User: A loop proline, just ahead of a short helix, sits in the site this nanobody faces on a DUF2188 domain-containing protein from an Alphaproteobacteria bacterium.

Target: MMLGRHVYRVHPTEQGWTVTKEGEDHPRSGFPGREEAIAEAVRLAESDEPAKVTVDNGDGTIAEEWLFGSDPVTELGA

Starting binder: QVQLQESGGGLVQSGGSLRLSCAASRNIFRLMAIGWYRQAPGNQRELVASISRRGSTNYVDSVKGRFTISRDIAENTVYLQMNSLNPEDTAVYYCKGLLEIPDGDSGYWGKGTQVTVSS

Folding the sequences together gives this model.
Amino acid sequence: MMLGRHVYRVHPTEQGWTVTKEGEDHPRSGFPGREEAIAEAVRLAESDEPAKVTVDNGDGTIAEEWLFGSDPVTELGA
Amino acid sequence: QVQLQESGGGLVQSGGSLRLSCAASRNIFRLMAIGWYRQAPGNQRELVASISRRGSTNYVDSVKGRFTISRDIAENTVYLQMNSLNPEDTAVYYCKGLLEIPDGDSGYWGKGTQVTVSS
Repeated sequence: MMLGRHVYRVHPTEQGWTVTKEGEDHPRSGFPGREEAIAEAVRLAESDEPAKVTVDNGDGTIAEEWLFGSDPVTELGA
Repeated sequence: QVQLQESGGGLVQSGGSLRLSCAASRNIFRLMAIGWYRQAPGNQRELVASISRRGSTNYVDSVKGRFTISRDIAENTVYLQMNSLNPEDTAVYYCKGLLEIPDGDSGYWGKGTQVTVSS
């Protein structure tokens, strides 16, 4: 189901790490490093809220996920 | 997954100033809401200032007008400028970061930095 959030996915490949957006036929970008790919996915998601970034381990499991569209300051005791 | 590190604490005379820093190496730090807390001996840890992901700030009454929280996105750092310090500000200061994740918010604490204000 694609409702709610724009989803960007970071996943490993033979050549490095790839950023894709769900619903598109071709990947957005590729990088030699994991953190480089994450940084680009975060940049894209911030300009495309509401969004989610998912970082795959490459074995079908998810390593990290972040949501974009709210601000968690309320948990700081305000 | 994210390690926060405070710096900038030390010994300062009453009326003096210090600037604390809270930083992390990962770019995702800029997505965090950040709070500065302090804990004096014998007291509970208390929030003193916060800054939202988007830059909105809040302060407890005892520090308003003296403390300023700010964020430098390019340096991946949040600062607490502390002016007009008095001995009651003596405490270990901690930064706490919050990230929004699918199952709510994920919280991360730094290790703390000592601030000592002498009379």

How do they meet?

Advisor: Every structure and binding outcome here is computed rather than measured. With each chain numbered sequentially, that proline is the target's Pro72. The binder's CDR1 lies against target Val42, Trp66 and Phe68, CDR2 meets the acidic Glu49 and Asp71, and CDR3 runs from the target's Leu67 strand to Pro72, Glu75 and Leu76.

User: Weaker or stronger: the binder with Leu98Val?

Advisor: Weaker, by prediction. In CDR3, Leu98 rests against the target's Pro72, Glu75 and Leu76. The variant with the shorter valine has no reliable placement, so its contacts cannot explain the loss. The starting design stays.

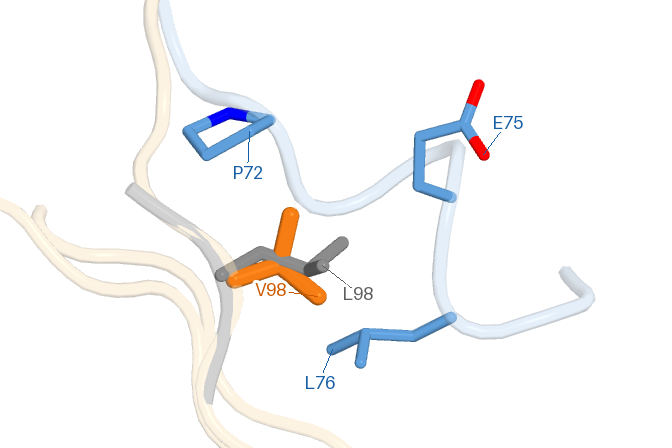
Leu98Val overlaid on the earlier pose, with the old side chain gray, the new one orange, and target Pro72, Glu75 and Leu76 blue. Each close-up shows one of several predicted models, with close polar atoms joined by dashes; only those that persist from model to model count as bonds in the text.

User: Would you expect Ala33Gly to help this binder engage the target?

Advisor: No, it should hinder engagement. The methyl group of Ala33 in CDR1 sits against target Pro72 and Val73. Glycine removes it and may loosen the backbone, though the variant's pose is too uncertain to confirm that.

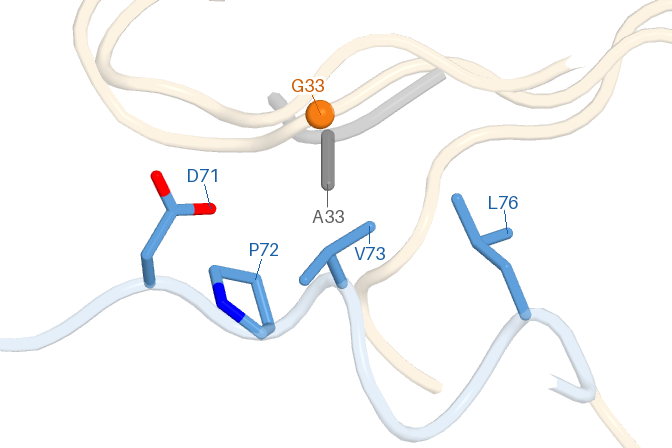
Ala33Gly overlaid on the earlier pose, beside target Pro72 and Val73.

User: Does Arg26His + Asn27Asp reduce binding to the target?

Advisor: Yes, it reduces predicted binding. In CDR1, Arg26 forms salt bridges with target Glu35 and Glu64, despite the target's nearby Arg34, while Asn27 grazes target Ala39. No dependable pose emerges. A more negative loop may suit those glutamates poorly, but neither mutation can be blamed individually.

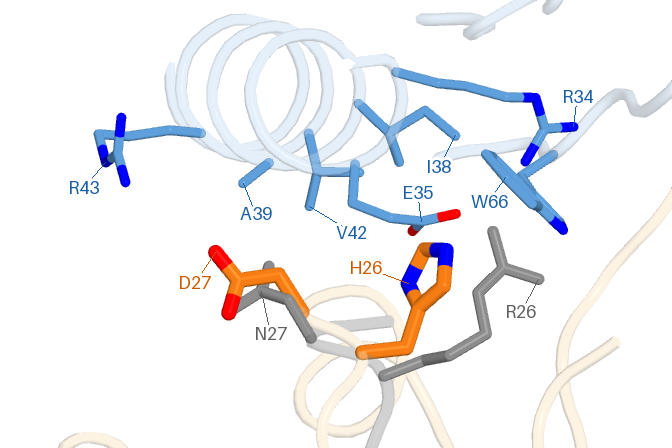
Arg26His + Asn27Asp near target Arg34, Glu35 and Ala39.

User: Is the binder weaker or stronger with Asp105His?

Advisor: Stronger in the prediction, making this the best design so far. Asp105 in CDR3 holds a negative charge close to target Glu75. Histidine still lies against Glu75 and also reaches target Pro72, while binder Asn27 settles against target Ala39. Relief of charge repulsion is a likely reason for the gain.

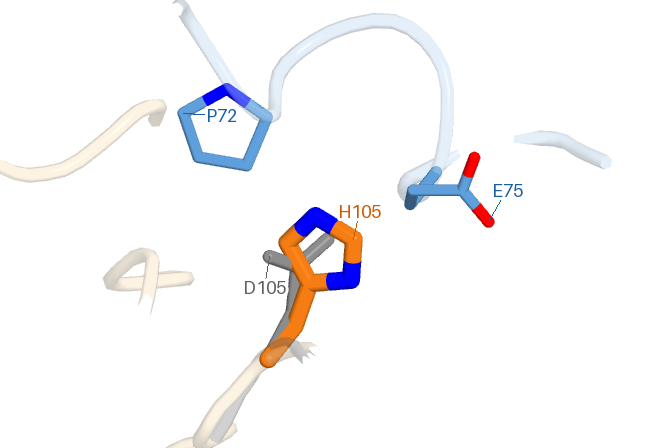
Asp105His with target Pro72 and Glu75.

User: Should Leu98Val + Glu100Tyr help that design engage the target?

Advisor: Yes, it is expected to help greatly, and both mutations carry forward. Val98 keeps leucine's partners. Tyr100, also in CDR3, retains the backbone hydrogen bond to target Leu67 and gives up glutamate's hydrogen bonds to target Ser70. It spreads across the target's Ser70, Asp71, Pro72 and Glu75, hydrogen bonding to the last, and CDR1 contacts shift too. Since valine alone hurts in the starting design, the ring's broad fit plausibly drives the gain, though the pair may cooperate.

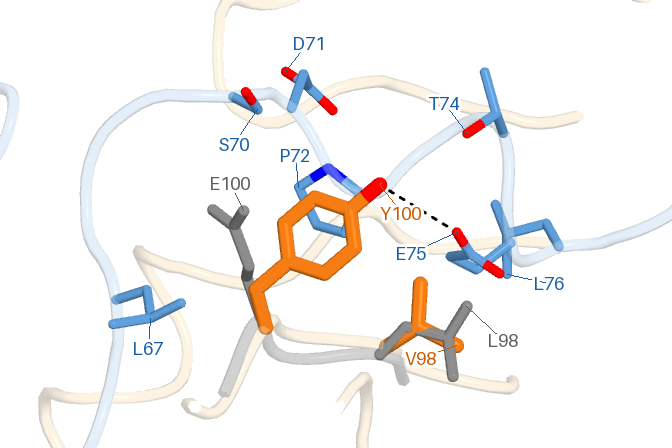
Leu98Val + Glu100Tyr among target Leu67, Ser70, Pro72, Glu75 and Leu76.

User: Does Leu99Tyr reduce binding?

Advisor: Yes, modelled binding falls, so leucine stays. Either side chain at this CDR3 position leans on target Trp66, and the contacts do not explain the difference.

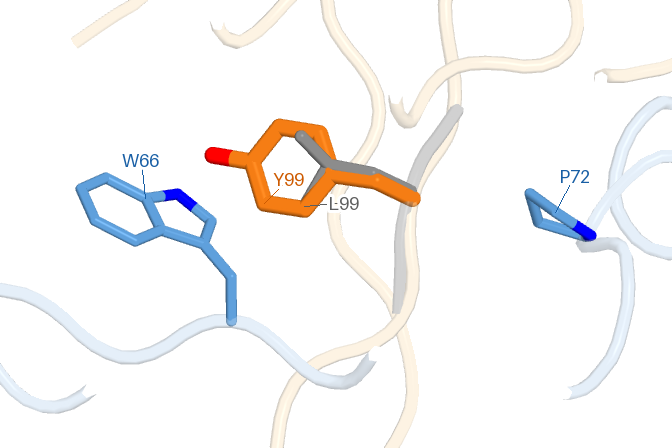
Leu99Tyr with target Trp66 and Pro72.

User: Weaker or stronger with Ala33Gln + Val98Arg?

Advisor: Much weaker, as computed. Binder Ala33 and Val98 both touch target Pro72, with target Val73 beside the alanine and Glu75 and Leu76 beside the valine. The variant cannot be placed reliably. Long polar side chains may crowd this largely nonpolar patch, but their separate effects are unknown.

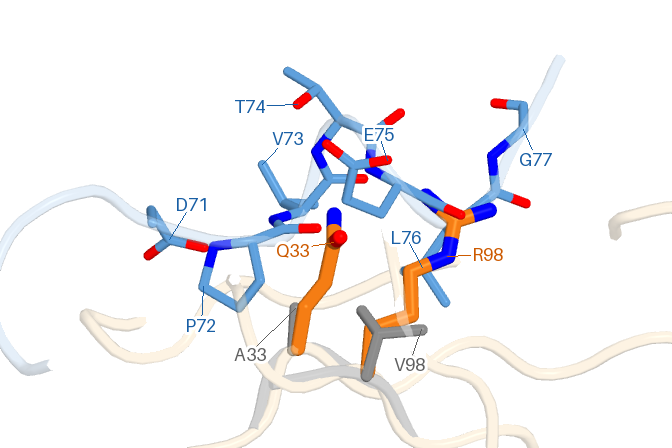
Ala33Gln + Val98Arg overlaid on the earlier pose, near target Pro72, Val73, Glu75 and Leu76.

User: Would you expect Arg53Ser + Lys96Leu to help engagement?

Advisor: No, it should hinder it severely. Arg53 in CDR2 makes a salt bridge to target Glu49, hydrogen bonds with the target's Gly69 and Asp71, and lies against its Pro72. Lys96 in CDR3 touches target Leu76. The variant has no trustworthy pose. Serine lacks arginine's charge and reach, which could matter, although Lys96Leu may contribute.

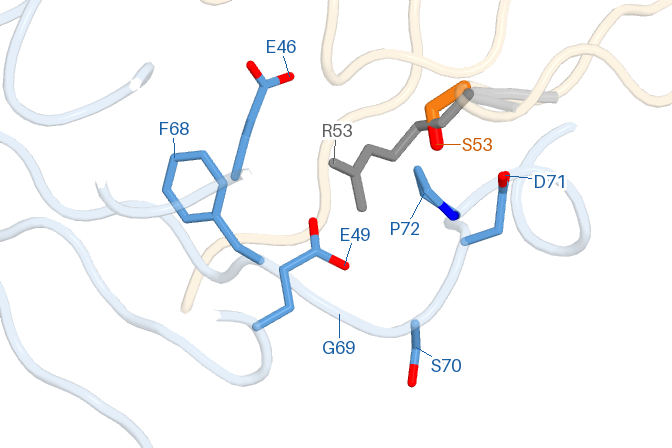
Arg53Ser overlaid on the earlier pose, near target Glu49, Gly69, Asp71 and Pro72.

User: Does Ile101Val reduce binding to the target?

Advisor: No, predicted binding holds at about the same level. Both residues at this CDR3 position only skim target Glu65, Trp66 and Leu67, so trimming the side chain probably costs little. The best design so far keeps isoleucine.

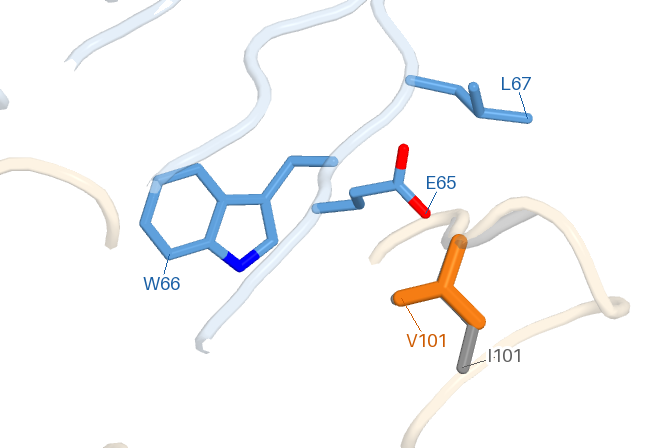
Ile101Val beside target Glu65, Trp66 and Leu67.

User: Weaker or stronger: the binder with Arg53Tyr + Tyr100Leu?

Advisor: Far weaker, by prediction. Binder Tyr53 offers target Glu49 a hydrogen bond in place of the salt bridge and loses the contacts with target Gly69 and Pro72. Binder Leu100 keeps the backbone bond to target Leu67 but no longer reaches Asp71 or Glu75. Either set of losses could account for the drop.

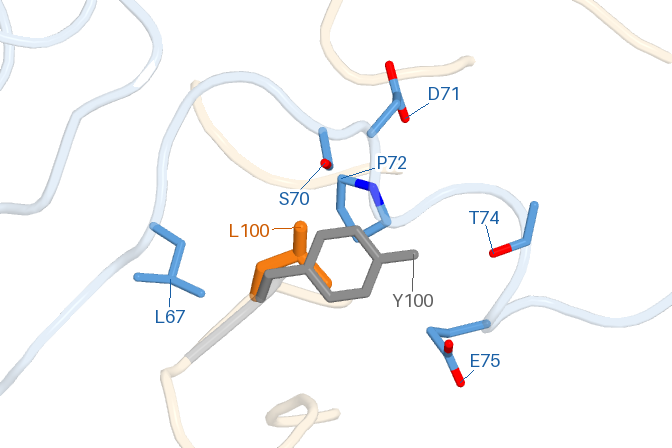
Tyr100Leu with target Leu67, Ser70, Asp71, Pro72 and Glu75.

User: Would Ile51Glu + Val98Leu help the binder engage?

Advisor: No, it is expected to hinder engagement badly. Binder position 51 in CDR2 only brushes target Val73 either way, and Leu98 meets the same residues as valine. Binder His105 loses a hydrogen bond to target Glu75. Replacing a hydrophobic residue with a charge might unsettle CDR2, but the contacts do not single out a cause.

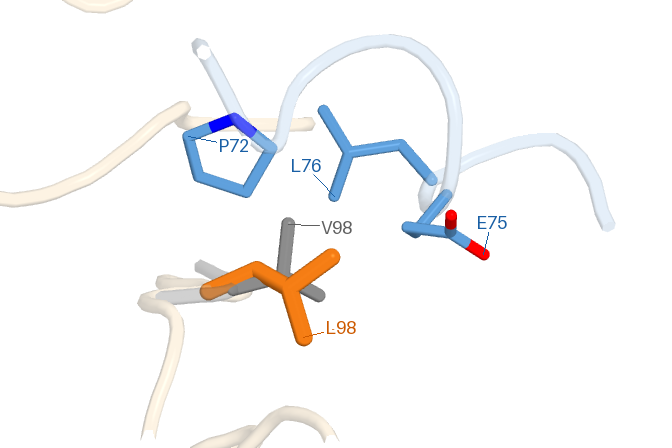
Val98Leu against target Pro72, Glu75 and Leu76.

User: Does Tyr100His reduce binding?

Advisor: Yes, computed binding drops. Histidine keeps hydrogen bonds to target Leu67 and Glu75 and adds one to Ser70, but it no longer presses against Leu67 or Asp71. Binder Arg30 and Arg53 also lose some packing. This suggests that tyrosine's larger ring supplies coverage that hydrogen bonding does not replace, and tyrosine stays.

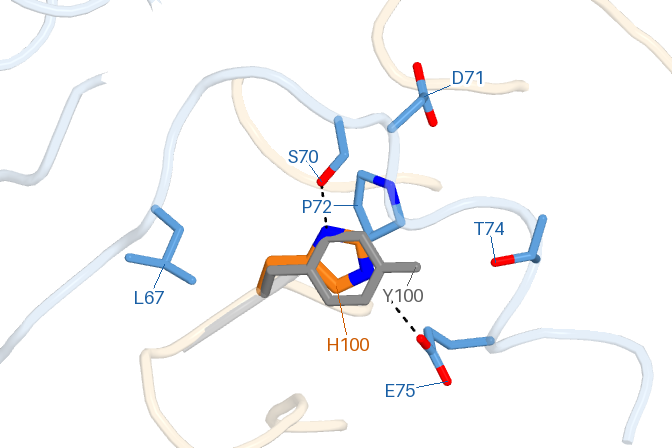
Tyr100His among target Leu67, Ser70, Asp71 and Glu75.

User: Is the binder weaker or stronger with Arg53Phe?

Advisor: Much weaker in the prediction, with no convincing bound arrangement. Phenylalanine cannot reproduce arginine's salt bridge to target Glu49 or its hydrogen bond to the target's Gly69 backbone. Because this mutation stands alone, it is the clearest sign that this acidic patch favors a long, positive side chain.

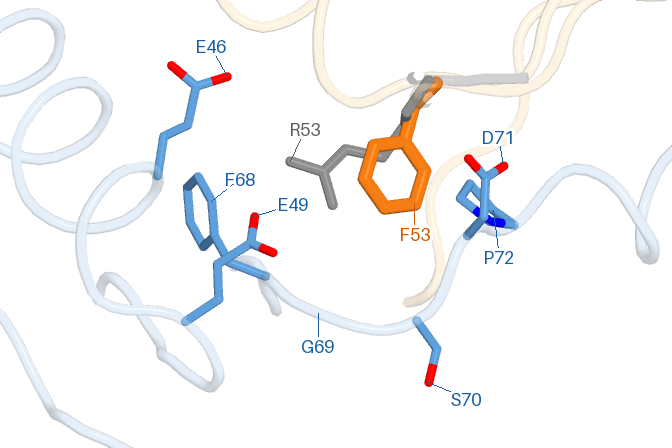
Arg53Phe overlaid on the earlier pose, near target Glu49, Gly69 and Asp71.

User: Would you expect Leu31Met to help this binder engage the target?

Advisor: Yes, it should help, and it joins the best design so far. Leu31 in CDR1 touches target Trp66 and Phe68, whereas methionine keeps Phe68 and trades Trp66 for Val42 and Glu46. Binder Ile28 gains contact with target Val42 and Phe68, and binder Tyr100 hydrogen bonds to target Thr74, though binder Arg30 and Arg53 lose some packing. The flexible, unbranched chain may let CDR1 settle more snugly.

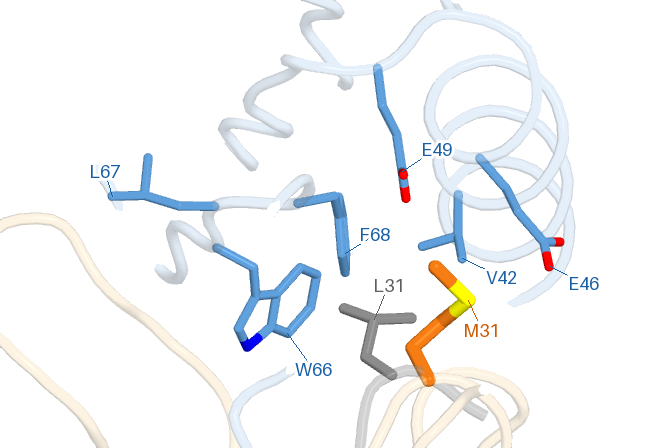
Leu31Met with target Val42, Glu46, Trp66 and Phe68.

User: Does Ser50Thr reduce binding to the target?

Advisor: Yes, predicted binding falls sharply, so serine stays. Ser50 in CDR2 scarcely reaches target Val73 and Leu76. Threonine rests against Leu76, and binder Arg53 gains contacts with the target's loop. These additions do not explain the loss, and they show that more contact need not mean a better design.

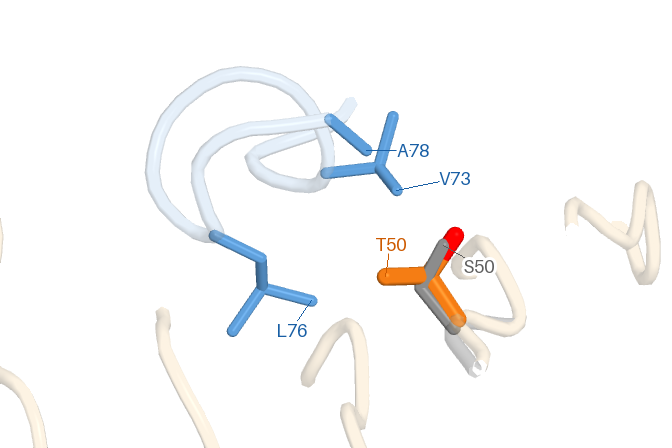
Ser50Thr near target Val73, Leu76 and Ala78.

User: Weaker or stronger: the binder with Leu99Phe?

Advisor: Far weaker, as modelled. Binder Leu99 sits against target Trp66, while the phenylalanine variant has no reliable placement. As tyrosine also does worse here, a rigid aromatic ring may fit this spot poorly.

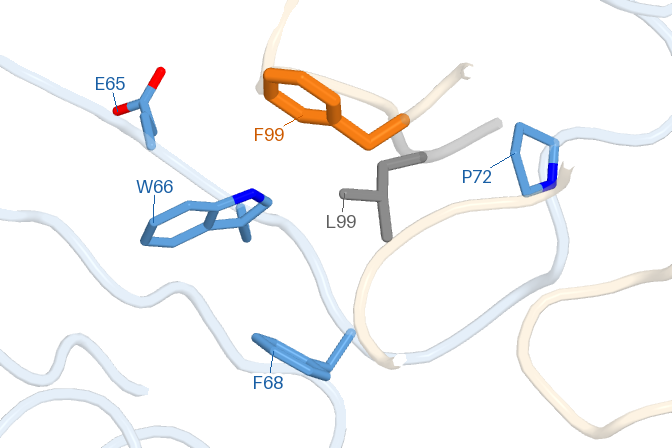
Leu99Phe near target Glu65, Trp66, Phe68 and Pro72.

User: Which design is best overall?

Advisor: The one carrying Leu31Met + Leu98Val + Glu100Tyr + Asp105His. Its predicted binding is far better than the starting design's, and its interface is modelled with confidence.

Final binder: QVQLQESGGGLVQSGGSLRLSCAASRNIFRMMAIGWYRQAPGNQRELVASISRRGSTNYVDSVKGRFTISRDIAENTVYLQMNSLNPEDTAVYYCKGVLYIPDGHSGYWGKGTQVTVSS

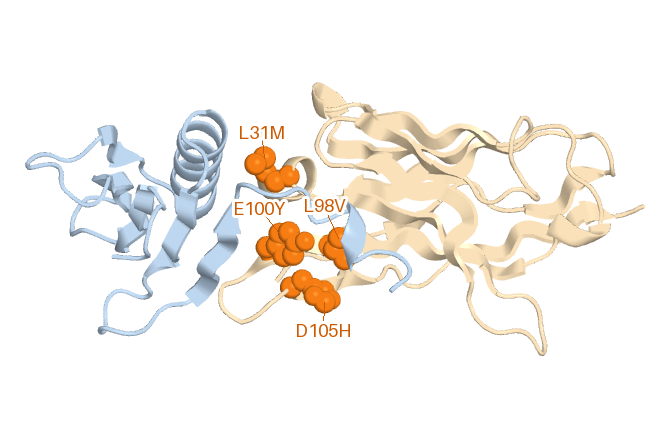
The whole final complex, with the target pale blue, the binder pale orange and the side chains that differ from the start as orange spheres.

User: What does this target want from a binder?

Advisor: The predictions favor close coverage around the target's Pro72: a small alanine at binder position 33, and a tyrosine at 100 that spans the loop and hydrogen bonds to target Thr74 and Glu75. Valine at binder position 98 does well alongside that tyrosine, though not as a lone change to the starting design. For the target's nonpolar Val42, Trp66 and Phe68, they favor flexible methionine at binder position 31 and leucine at 99. For its acidic residues, they favor binder Arg53 facing Glu49, His105 rather than aspartate beside Glu75, and, less certainly, Arg26 near Glu35 and Glu64.

In the binder, they argue against aromatic rings at 53 or 99, glycine at 33, histidine in place of Tyr100, and even the small step to threonine at 50. Long polar residues at 33 and 98 and glutamate at 51 also look unfavorable, although that evidence comes only from paired mutations.